The site on TsaE, a tRNA threonylcarbamoyladenosine biosynthesis protein from a gammaproteobacterium, posed a problem of mixed chemistry. Leucines, valines and a phenylalanine lay among charged groups and exposed backbone, so a binder had to cover greasy surface without stranding polar atoms away from water. The starting design, a 69-residue minibinder, met it mainly with two helices.

Target: MTPGLQDRAAVFCARSVDGLTALGRTLGGALQEAVAGSPFLLLALDGELGAGKTTLAAATLAALGVRSRVTSPTYGLVHAHSFAIGGTGRKVEALHVDLYRLRHLAELDELGLEDGIQSTPAAASQVLLVEWFENARGRLGPPDLACRLKHAKRGRLVNLRAHSTPGARILRLLRGTAHSELQLLSE

Starting binder: GLTPKQRKQARLRRRMFRKLRAYTKAIEKAKKRGGEAAERANRRRVAWLRRFLNAPPDADDADDADDAD

Predicted structure:
């Protein structure tokens, strides 16, 4: 076993929205491949407000196969997408979740409403993409791939860490992303 | 393979996904009946999610399966 930590971490500098979008496109393509071997994938996007989480999420979901416009789910909490990947026809369900306001809505009226909503088993591959994943407080364990974005003097730093074999394969593909406004710094 | 903790985390991820999908569909359906219905359905989703994410580790596991190994 030689892949070690270098296959599990990478840092990019995205100097523009175009650079970040290029990274997202590669991530979405890698997810298309990954769902064939991993029926559930969890991706975490963390970072300050305005650091580019939603830009990265939108590019990722578009490249994965989402045809509708992708916006921040902050006010709606969850956006759900169902589609089939072109070429293979594999069905995918993606949930884009933003946990930012969940913490800031702690004073919501809790009328004690027990839900009777039942879930059915999914026949599709599932992708759960969570912005502000730190607000899940470790409940879900480490994601397959964690992305942390920071403002930097010349753009954004995107810190990537894989915590699973599928995550590491996705990260390996991401290291090959080529764009004039995106630079791989170190692992 | 997976440790008992990792298996539990995988089950929790799937539960969260399935519940959020179900609530999202219910909210979209409720929007057709009016904004008040949609708001009530969304409050249920928020309340469920908050309780789910804040639950103590042992509260979700009703079957002590790990002690039977």
């Amino acid at each position: 076993m030689t892949p070690g930590l270098q296959d599990r971490a990478a840092v990019f500098c995205a100097r523009s929205v175009d650079g970040l979008t290029a990274l997202g496109r590669t991530l979405g393509g890698a997810l298309q491949e990954a769902v064939a071997g991993s029926p559930f994938l969890l991706l975490a996007l963390d970072g300050e407000l305005g650091a580019g989480k939603t830009t990265l999420a939108a590019a990722t979901l578009a490249a994965l196969g989402v045809r509708s416009r992708v916006t921040s789910p902050t006010y709606g909490l969850v956006h759900a997408h169902s589609f089939a990947i072109g070429g293979t026809g594999r069905k995918v369900e993606a949930l884009h979740v933003d946990l930012y306001r969940l913490r800031h809505l702690a004073e919501l009226d809790e009328l004690g409403l027990e839900d009777g909503i039942q879930s059915t088993p999914a026949a599709a591959s599932q992708v759960l993409l969570v912005e502000w994943f730190e607000n899940a407080r470790g409940r879900l364990g480490p994601p397959d791939l964690a992305c942390r974005l920071k403002h930097a003097k010349r753009g954004r730093l995107v810190n990537l860490r894989a915590h699973s074999t599928p995550g590491a394969r996705i990260l390996r593909l991401l290291r090959g992303t080529a764009h004039s406004e995106l630079q791989l710094l170190s692992e | 393979g997976l440790t008992p903790k990792q298996r539990k985390q995988a089950r929790l991820r799937r539960r969260m996904f399935r519940k959020l999908r179900a609530y999202t569909k219910a909210i979209e359906k409720a929007k057709k009946r009016g904004g008040e219905a949609a708001e009530r359905a969304n409050r249920r989703r928020v309340a469920w999610l908050r309780r789910f994410l804040n639950a103590p580790p042992d509260a979700d596991d009703a079957d002590d399966a790990d002690d039977a190994d």

All structures and binding outcomes here came from computation, and none was measured. Each step mutated the best design so far, the template, and was judged against it.

## Step 1: Along helix 2

With V46I/R50K/L53E, predicted binding came out far weaker than for the template. No reliable pose emerged. Binder V46 had only grazed the target, R50 had hydrogen-bonded to target L105's backbone, and L53 had rested against target L99, A136 and R139. A carboxylate in that largely apolar spot was a plausible culprit, though it was not tested alone.

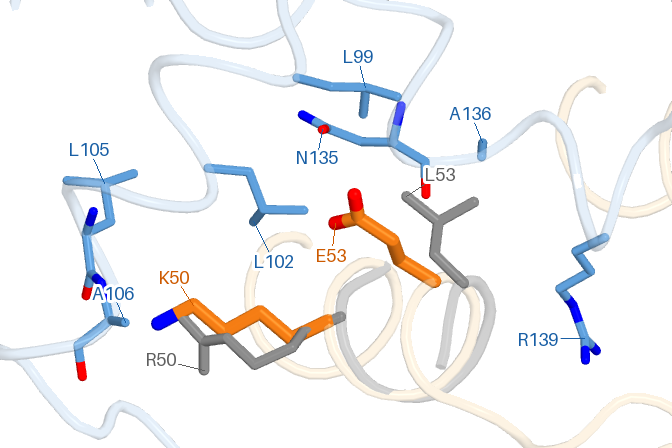
R50K and L53E near target L99, L105, A136 and R139, with old side chains gray, new ones orange and target residues blue, as in all close-ups. Throughout, dashed lines are the polar contacts of just the one model drawn; a bond that most other predictions lack is treated as absent in the text.

## Step 2: Both helices

Making A22S/Y23M/F52Y sharply lowered predicted binding and left the pose uncertain. Binder A22 had been peripheral, but Y23 had hydrogen-bonded to target D115 through a hydroxyl that methionine lacks. Tyrosine at 52 also added a polar group to a ring that had lain against target L140. Either might have hurt.

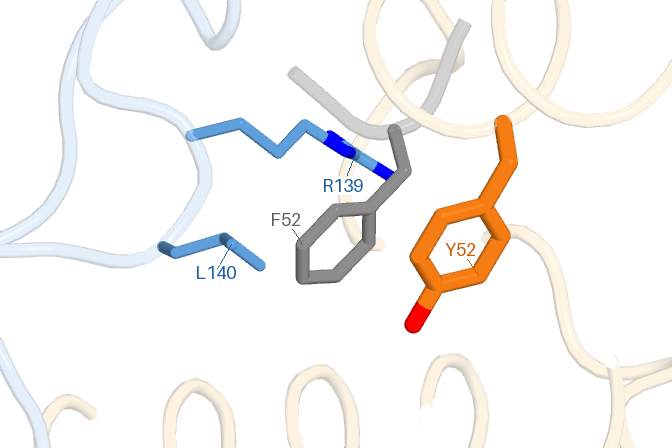
F52Y beside target R139 and L140.

## Step 3: Positions 17 and 44

Within the binder, F17Q/R44F greatly decreased predicted affinity. The variant could not be placed with confidence. Binder R44 had touched target L113, whereas F17 had nestled among target F40, E93, L95, Q126 and L128. A polar amide was probably a poor substitute for that ring.

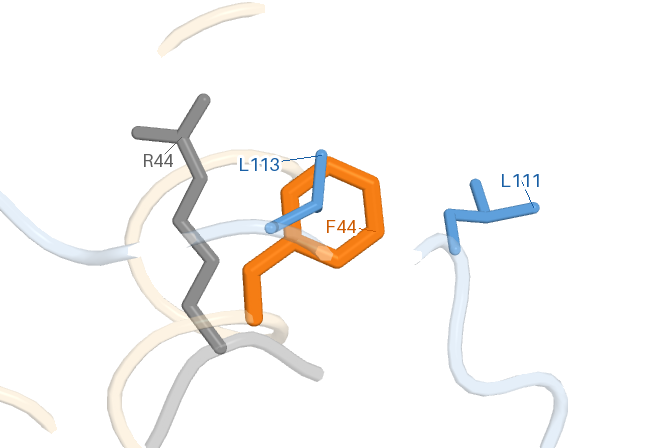
R44F, laid onto the template's pose, near target L111 and L113.

## Step 4: Positions 21 and 32

After R21L/K32E, predicted affinity was higher, and this became the template. Binder R21 had formed a salt bridge with target E93 and a hydrogen bond to target T120's backbone. Leucine gave up both and simply leaned on E93, while position 32 made no lasting contact either way. The salt bridge was evidently dispensable, perhaps because it barely repaid the cost of shedding water.

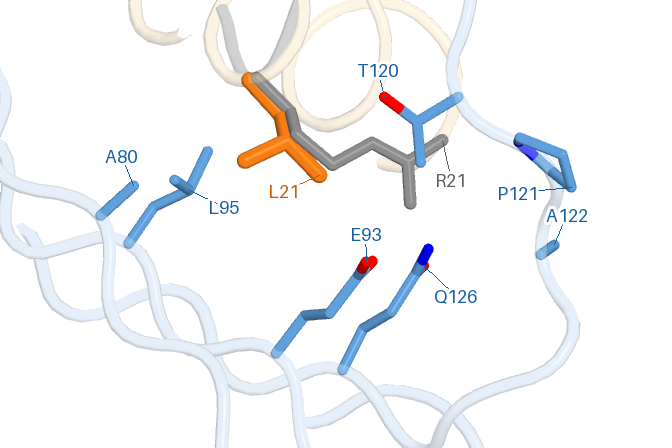
R21L near target A80, E93, L95 and T120.

## Step 5: Position 40

With R40K, computed binding came out about equal to the template's, so the mutation was not kept. Neither side chain engaged the target steadily from this helix 2 position, and the positive charge was conserved.

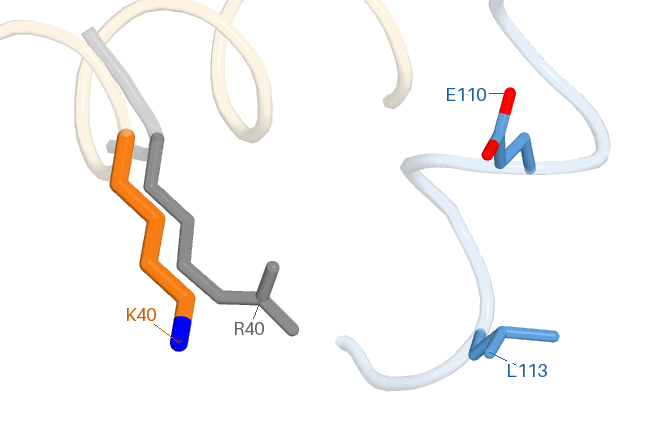
R40K near target E110 and L113.

## Step 6: The middle of helix 1

Making F17W/R18Y/K19Q cut predicted binding severely. Yet binder W17 retained the phenylalanine's neighbours and reached target A94 and V127, Y18 gained a hydrogen bond to target Q126, and position 19 still just brushed target I117. The contacts did not explain the loss, although the larger indole may have fitted with strain.

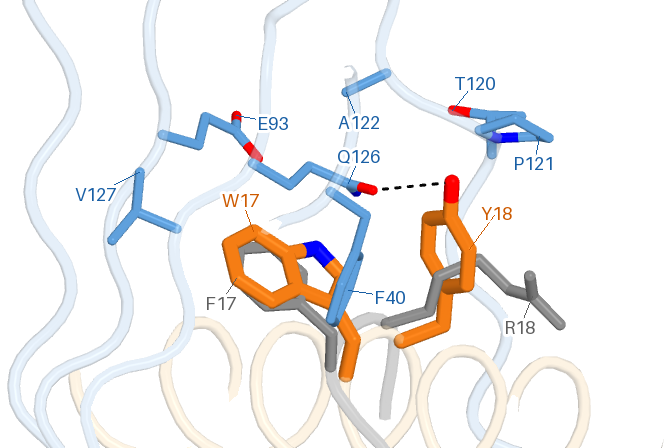
F17W and R18Y near target F40, E93, Q126 and V127.

## Step 7: Positions 23 and 53

Within the binder, Y23S/L53Q decreased predicted affinity steeply, leaving no trustworthy pose. Serine removed the ring that had covered target I117, and glutamine put an amide where leucine had met target L99 and A136. Both traded apolar bulk for polarity, suggesting that a mutation need not add charge to disturb this surface.

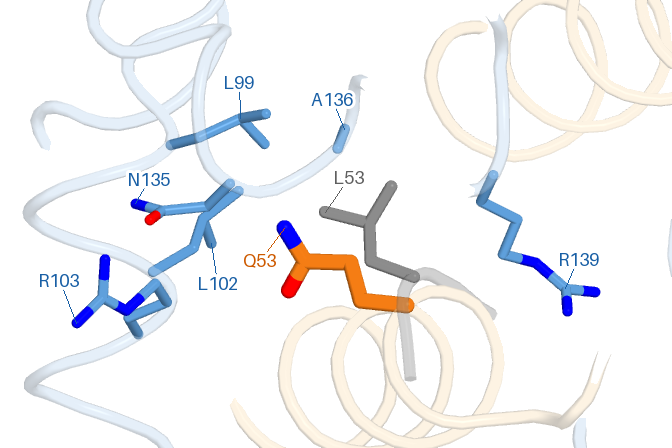
L53Q near target L99, A136 and R139.

## Step 8: Positions 21 and 52

After L21I/F52Y, predicted affinity was lower. Binder residue 21 shifted its contact from target E93 to L95. Y52 kept the backbone hydrogen bond to target R139 but lost the packing against L140, and new hydrogen bonds from binder N54 and A55 did not compensate. That lost packing, or isoleucine's branching close to the helix backbone, could have been responsible.

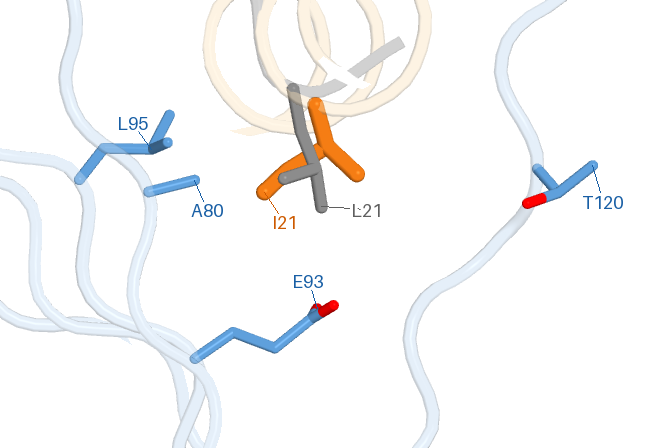
L21I near target A80, E93 and L95.

## Step 9: Positions 45 and 49

With R45E/L49M, modelled binding came out weaker than for the template. Binder R45 had hydrogen-bonded to target G76's backbone and lain against V78; glutamate bonded to target L77's backbone and packed there instead, leaving V78. Methionine at 49 preserved leucine's contacts with target L77 and L102, so suspicion fell more on the shorter, acidic residue at 45.

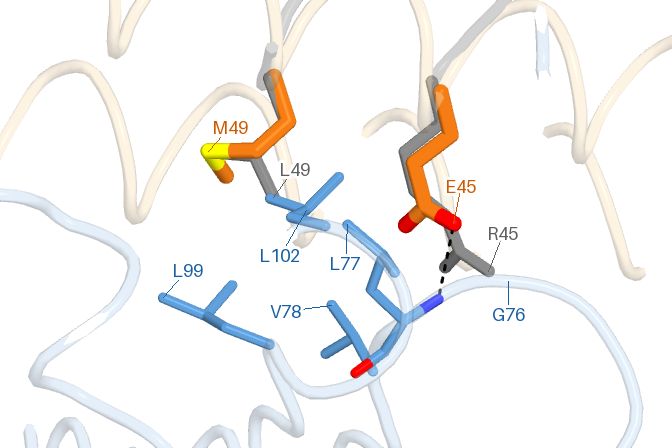
R45E and L49M near target G76, L77, V78 and L102.

## Step 10: Early in helix 1

Making Q9H raised predicted binding, and the mutation joined the template. Histidine lay against target L140 and G141, just as glutamine had, and binder R50 regained a contact with target A106. A flat, less flexible ring may have suited this loop better, though the contacts alone did not show why.

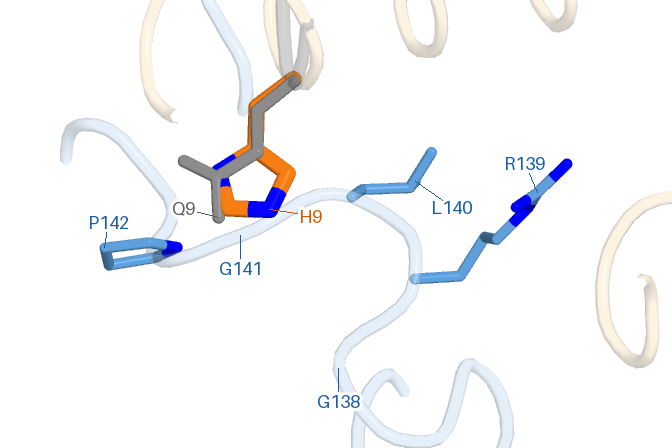
Q9H beside target L140, G141 and P142.

## Step 11: Positions 1 and 24

Within the binder, G1A/T24W did not appreciably alter predicted affinity, and the template stood. Position 1 stayed off the interface. Binder T24 had skimmed target V78 and A80, and tryptophan settled on both and on H79. There was apparently room for bulk here, but little reward.

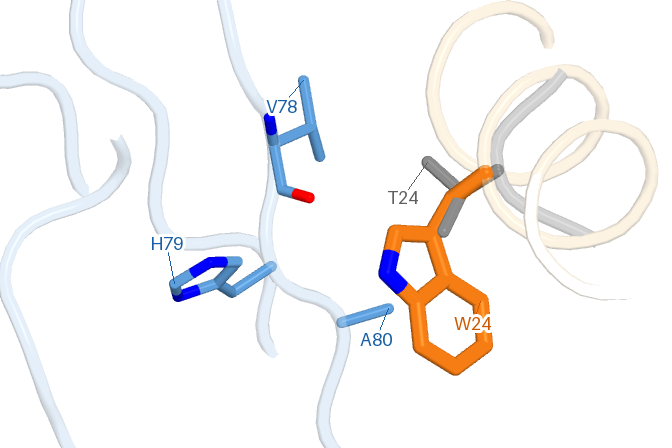
T24W against target V78, H79 and A80.

## Step 12: Late in helix 2

After F52L/L53P, predicted affinity was far lower, and no dependable pose remained. Binder F52 had gripped target R139 through its backbone and L140 through its ring, while L53 had covered target L99 and A136. Proline lacks an amide hydrogen and may have distorted the helix that positioned both residues.

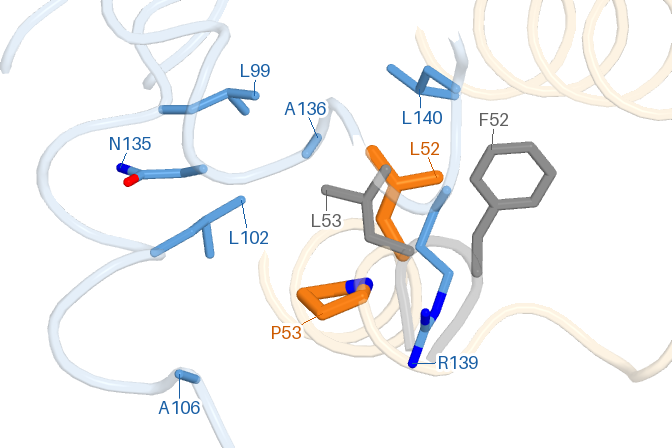
F52L and L53P near target L99, A136, R139 and L140.

## Step 13: Position 17

With F17H, predicted binding came out far weaker than for the template. Histidine touched the same target residues as phenylalanine and even added a hydrogen bond to target E93's backbone. This single mutation showed that position 17 mattered in itself. Presumably, burying a smaller, polar ring against target F40, L95 and L128 cost more than the bond returned.

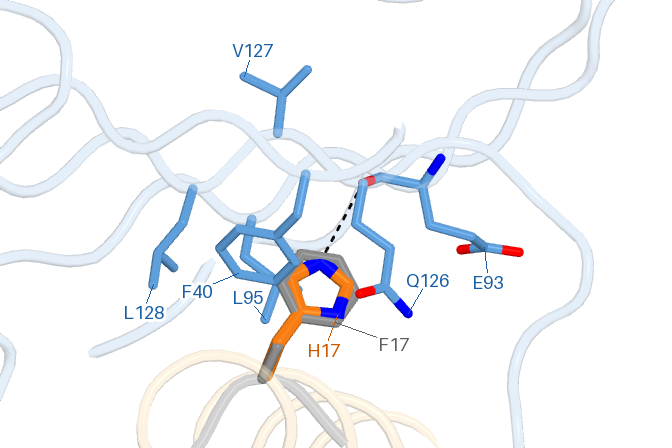
F17H among target F40, E93, L95 and L128.

## Step 14: Positions 21, 34 and 45

Making L21F/G34S/R45M strengthened predicted binding, and all three mutations entered the template. Binder L21 had by then rested on target L95; phenylalanine spanned target A80, E93 and L95. M45 gave up arginine's hydrogen bond to target G76 but stayed on V78, and loop residue 34 remained out of contact. Better apolar coverage of the target's strands was a likely reason, though no mutation could be credited individually.

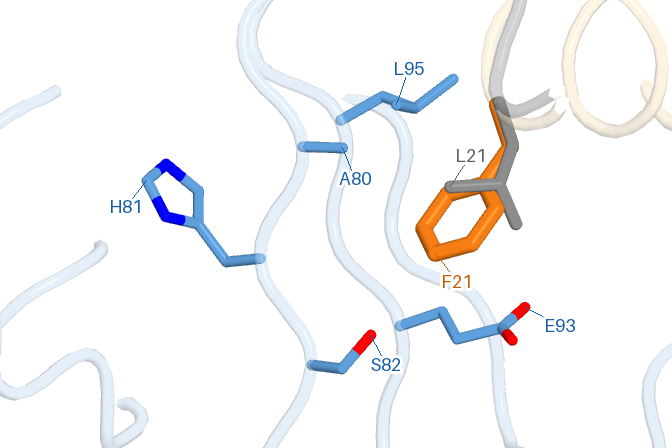
L21F against target A80, E93 and L95.

## Step 15: Positions 12 and 49

Within the binder, L12I/L49N decreased predicted affinity. Isoleucine maintained the contact with target R139. Binder L49, however, had pressed against target L102, and asparagine only grazed L77, L99 and L102, while binder F52 lost its hold on target L140. A short amide seemed ill suited to this cluster of leucines.

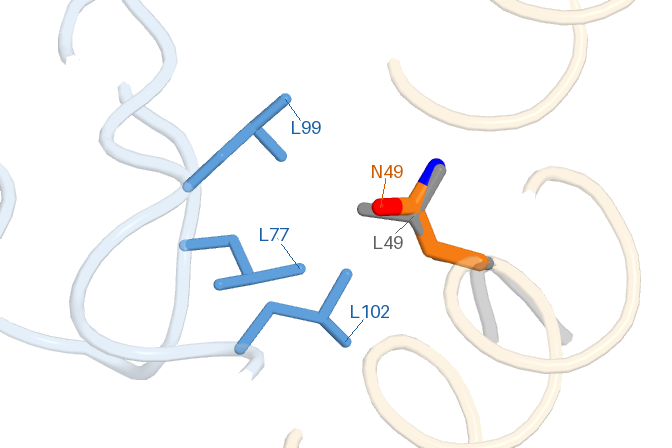
L49N near target L77, L99 and L102.

## Step 16: Positions 24 and 54

After T24I/N54W, predicted affinity was about the same, so neither was kept. Isoleucine covered target V78 and A80 as threonine had. Binder N54 had hardly reached target R137, whereas tryptophan lay against L102, R103 and R137 and hydrogen-bonded to N135's backbone. Binder L49 and F52 meanwhile lost packing, which may have cancelled any gain.

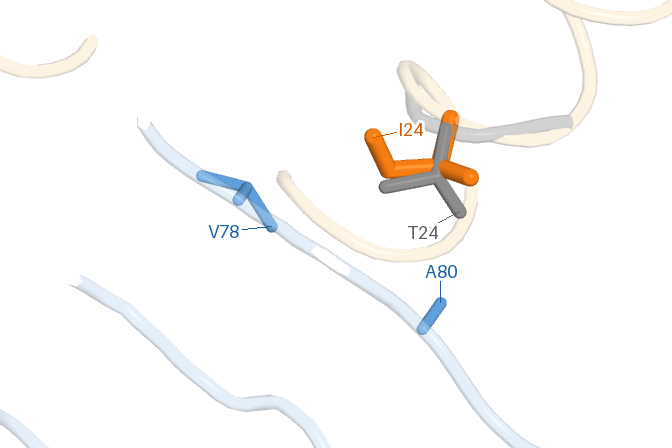
T24I beside target V78 and A80.

## Step 17: The C-terminus

With D69K, computed binding came out about equal to the template's, and the template was retained. The binder's terminal residue made no persistent target contact with either charge, consistent with a tail facing solvent.

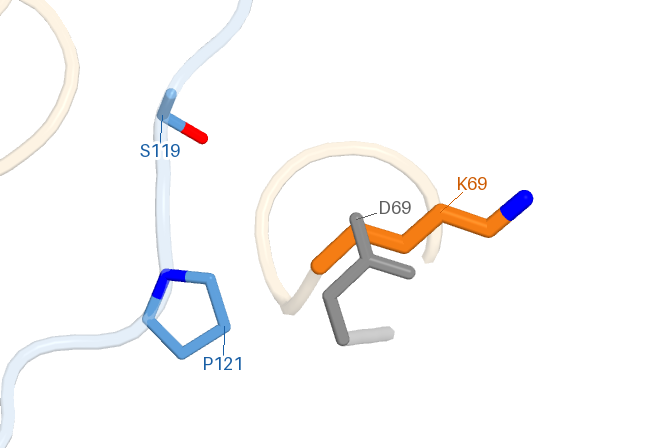
D69K with target S119 and P121.

## Step 18: Positions 17 and 52

Making F17L/F52S lowered predicted binding drastically. Binder L17 still touched target F40, L95 and Q126 but lost E93, A94 and L128. S52 kept the backbone hydrogen bond to target R139 and lost the packing on L140. Both smaller side chains probably left apolar surface poorly covered.

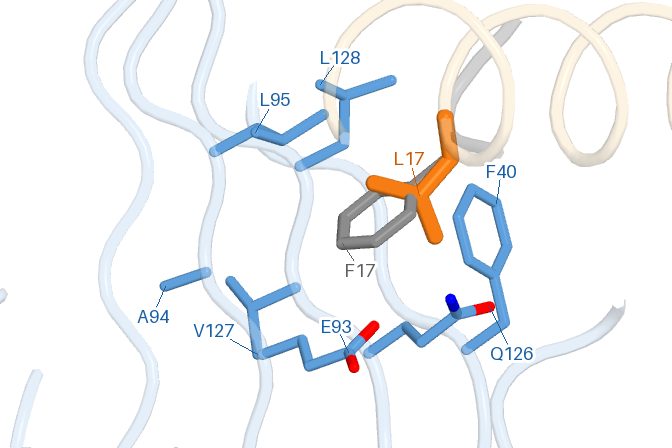
F17L among target F40, E93, L95 and L128.

## What the target wanted

The best design was the template from step 14, carrying Q9H/R21F/K32E/G34S/R45M. It was predicted to bind far better than the start, with a confidently modelled interface.

Final binder: GLTPKQRKHARLRRRMFRKLFAYTKAIEKAKERSGEAAERANRRMVAWLRRFLNAPPDADDADDADDAD

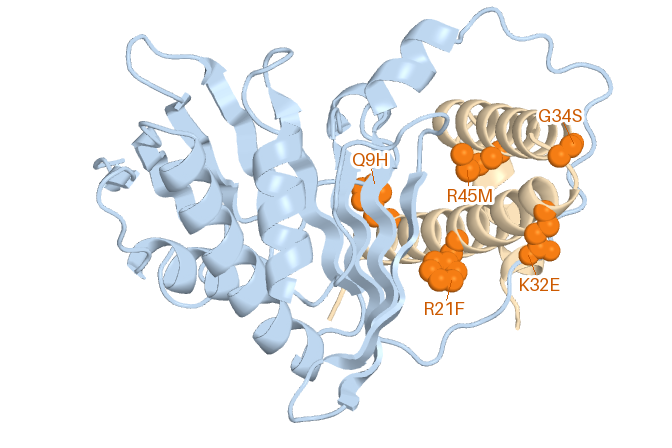
The final complex, with the target pale blue, the binder pale orange and side chains that differ from the start as orange spheres.

The predictions favored an apolar core on the target's strands. Binder position 17 needed phenylalanine against target F40, L95 and L128: glutamine, tryptophan, histidine and leucine all accompanied large losses, though only histidine was tested alone. The best design extended that core with L20 and M45 on target V78, and F21 on target A80 and L95. On helix 2, the predictions favored keeping L49 against target L102, F52 against target L140, and L53 against target L99 and A136, although these were only ever changed alongside other residues.

Around the core, histidine was preferred to glutamine at binder position 9, and Y23 was best left beside target D115 and I117. Binder R13 bonded to the backbone of target L140 and P142, and D60 paired with target R139, but neither was tested. Binder positions 1, 24, 40, 54 and 69 tolerated the mutations tried.

The predictions argued against polar or charged side chains on the apolar patches, proline at 53, and resizing the ring at 17. Extra hydrogen bonds and contacts did not by themselves improve predicted binding; close-fitting hydrophobic side chains were the better guide.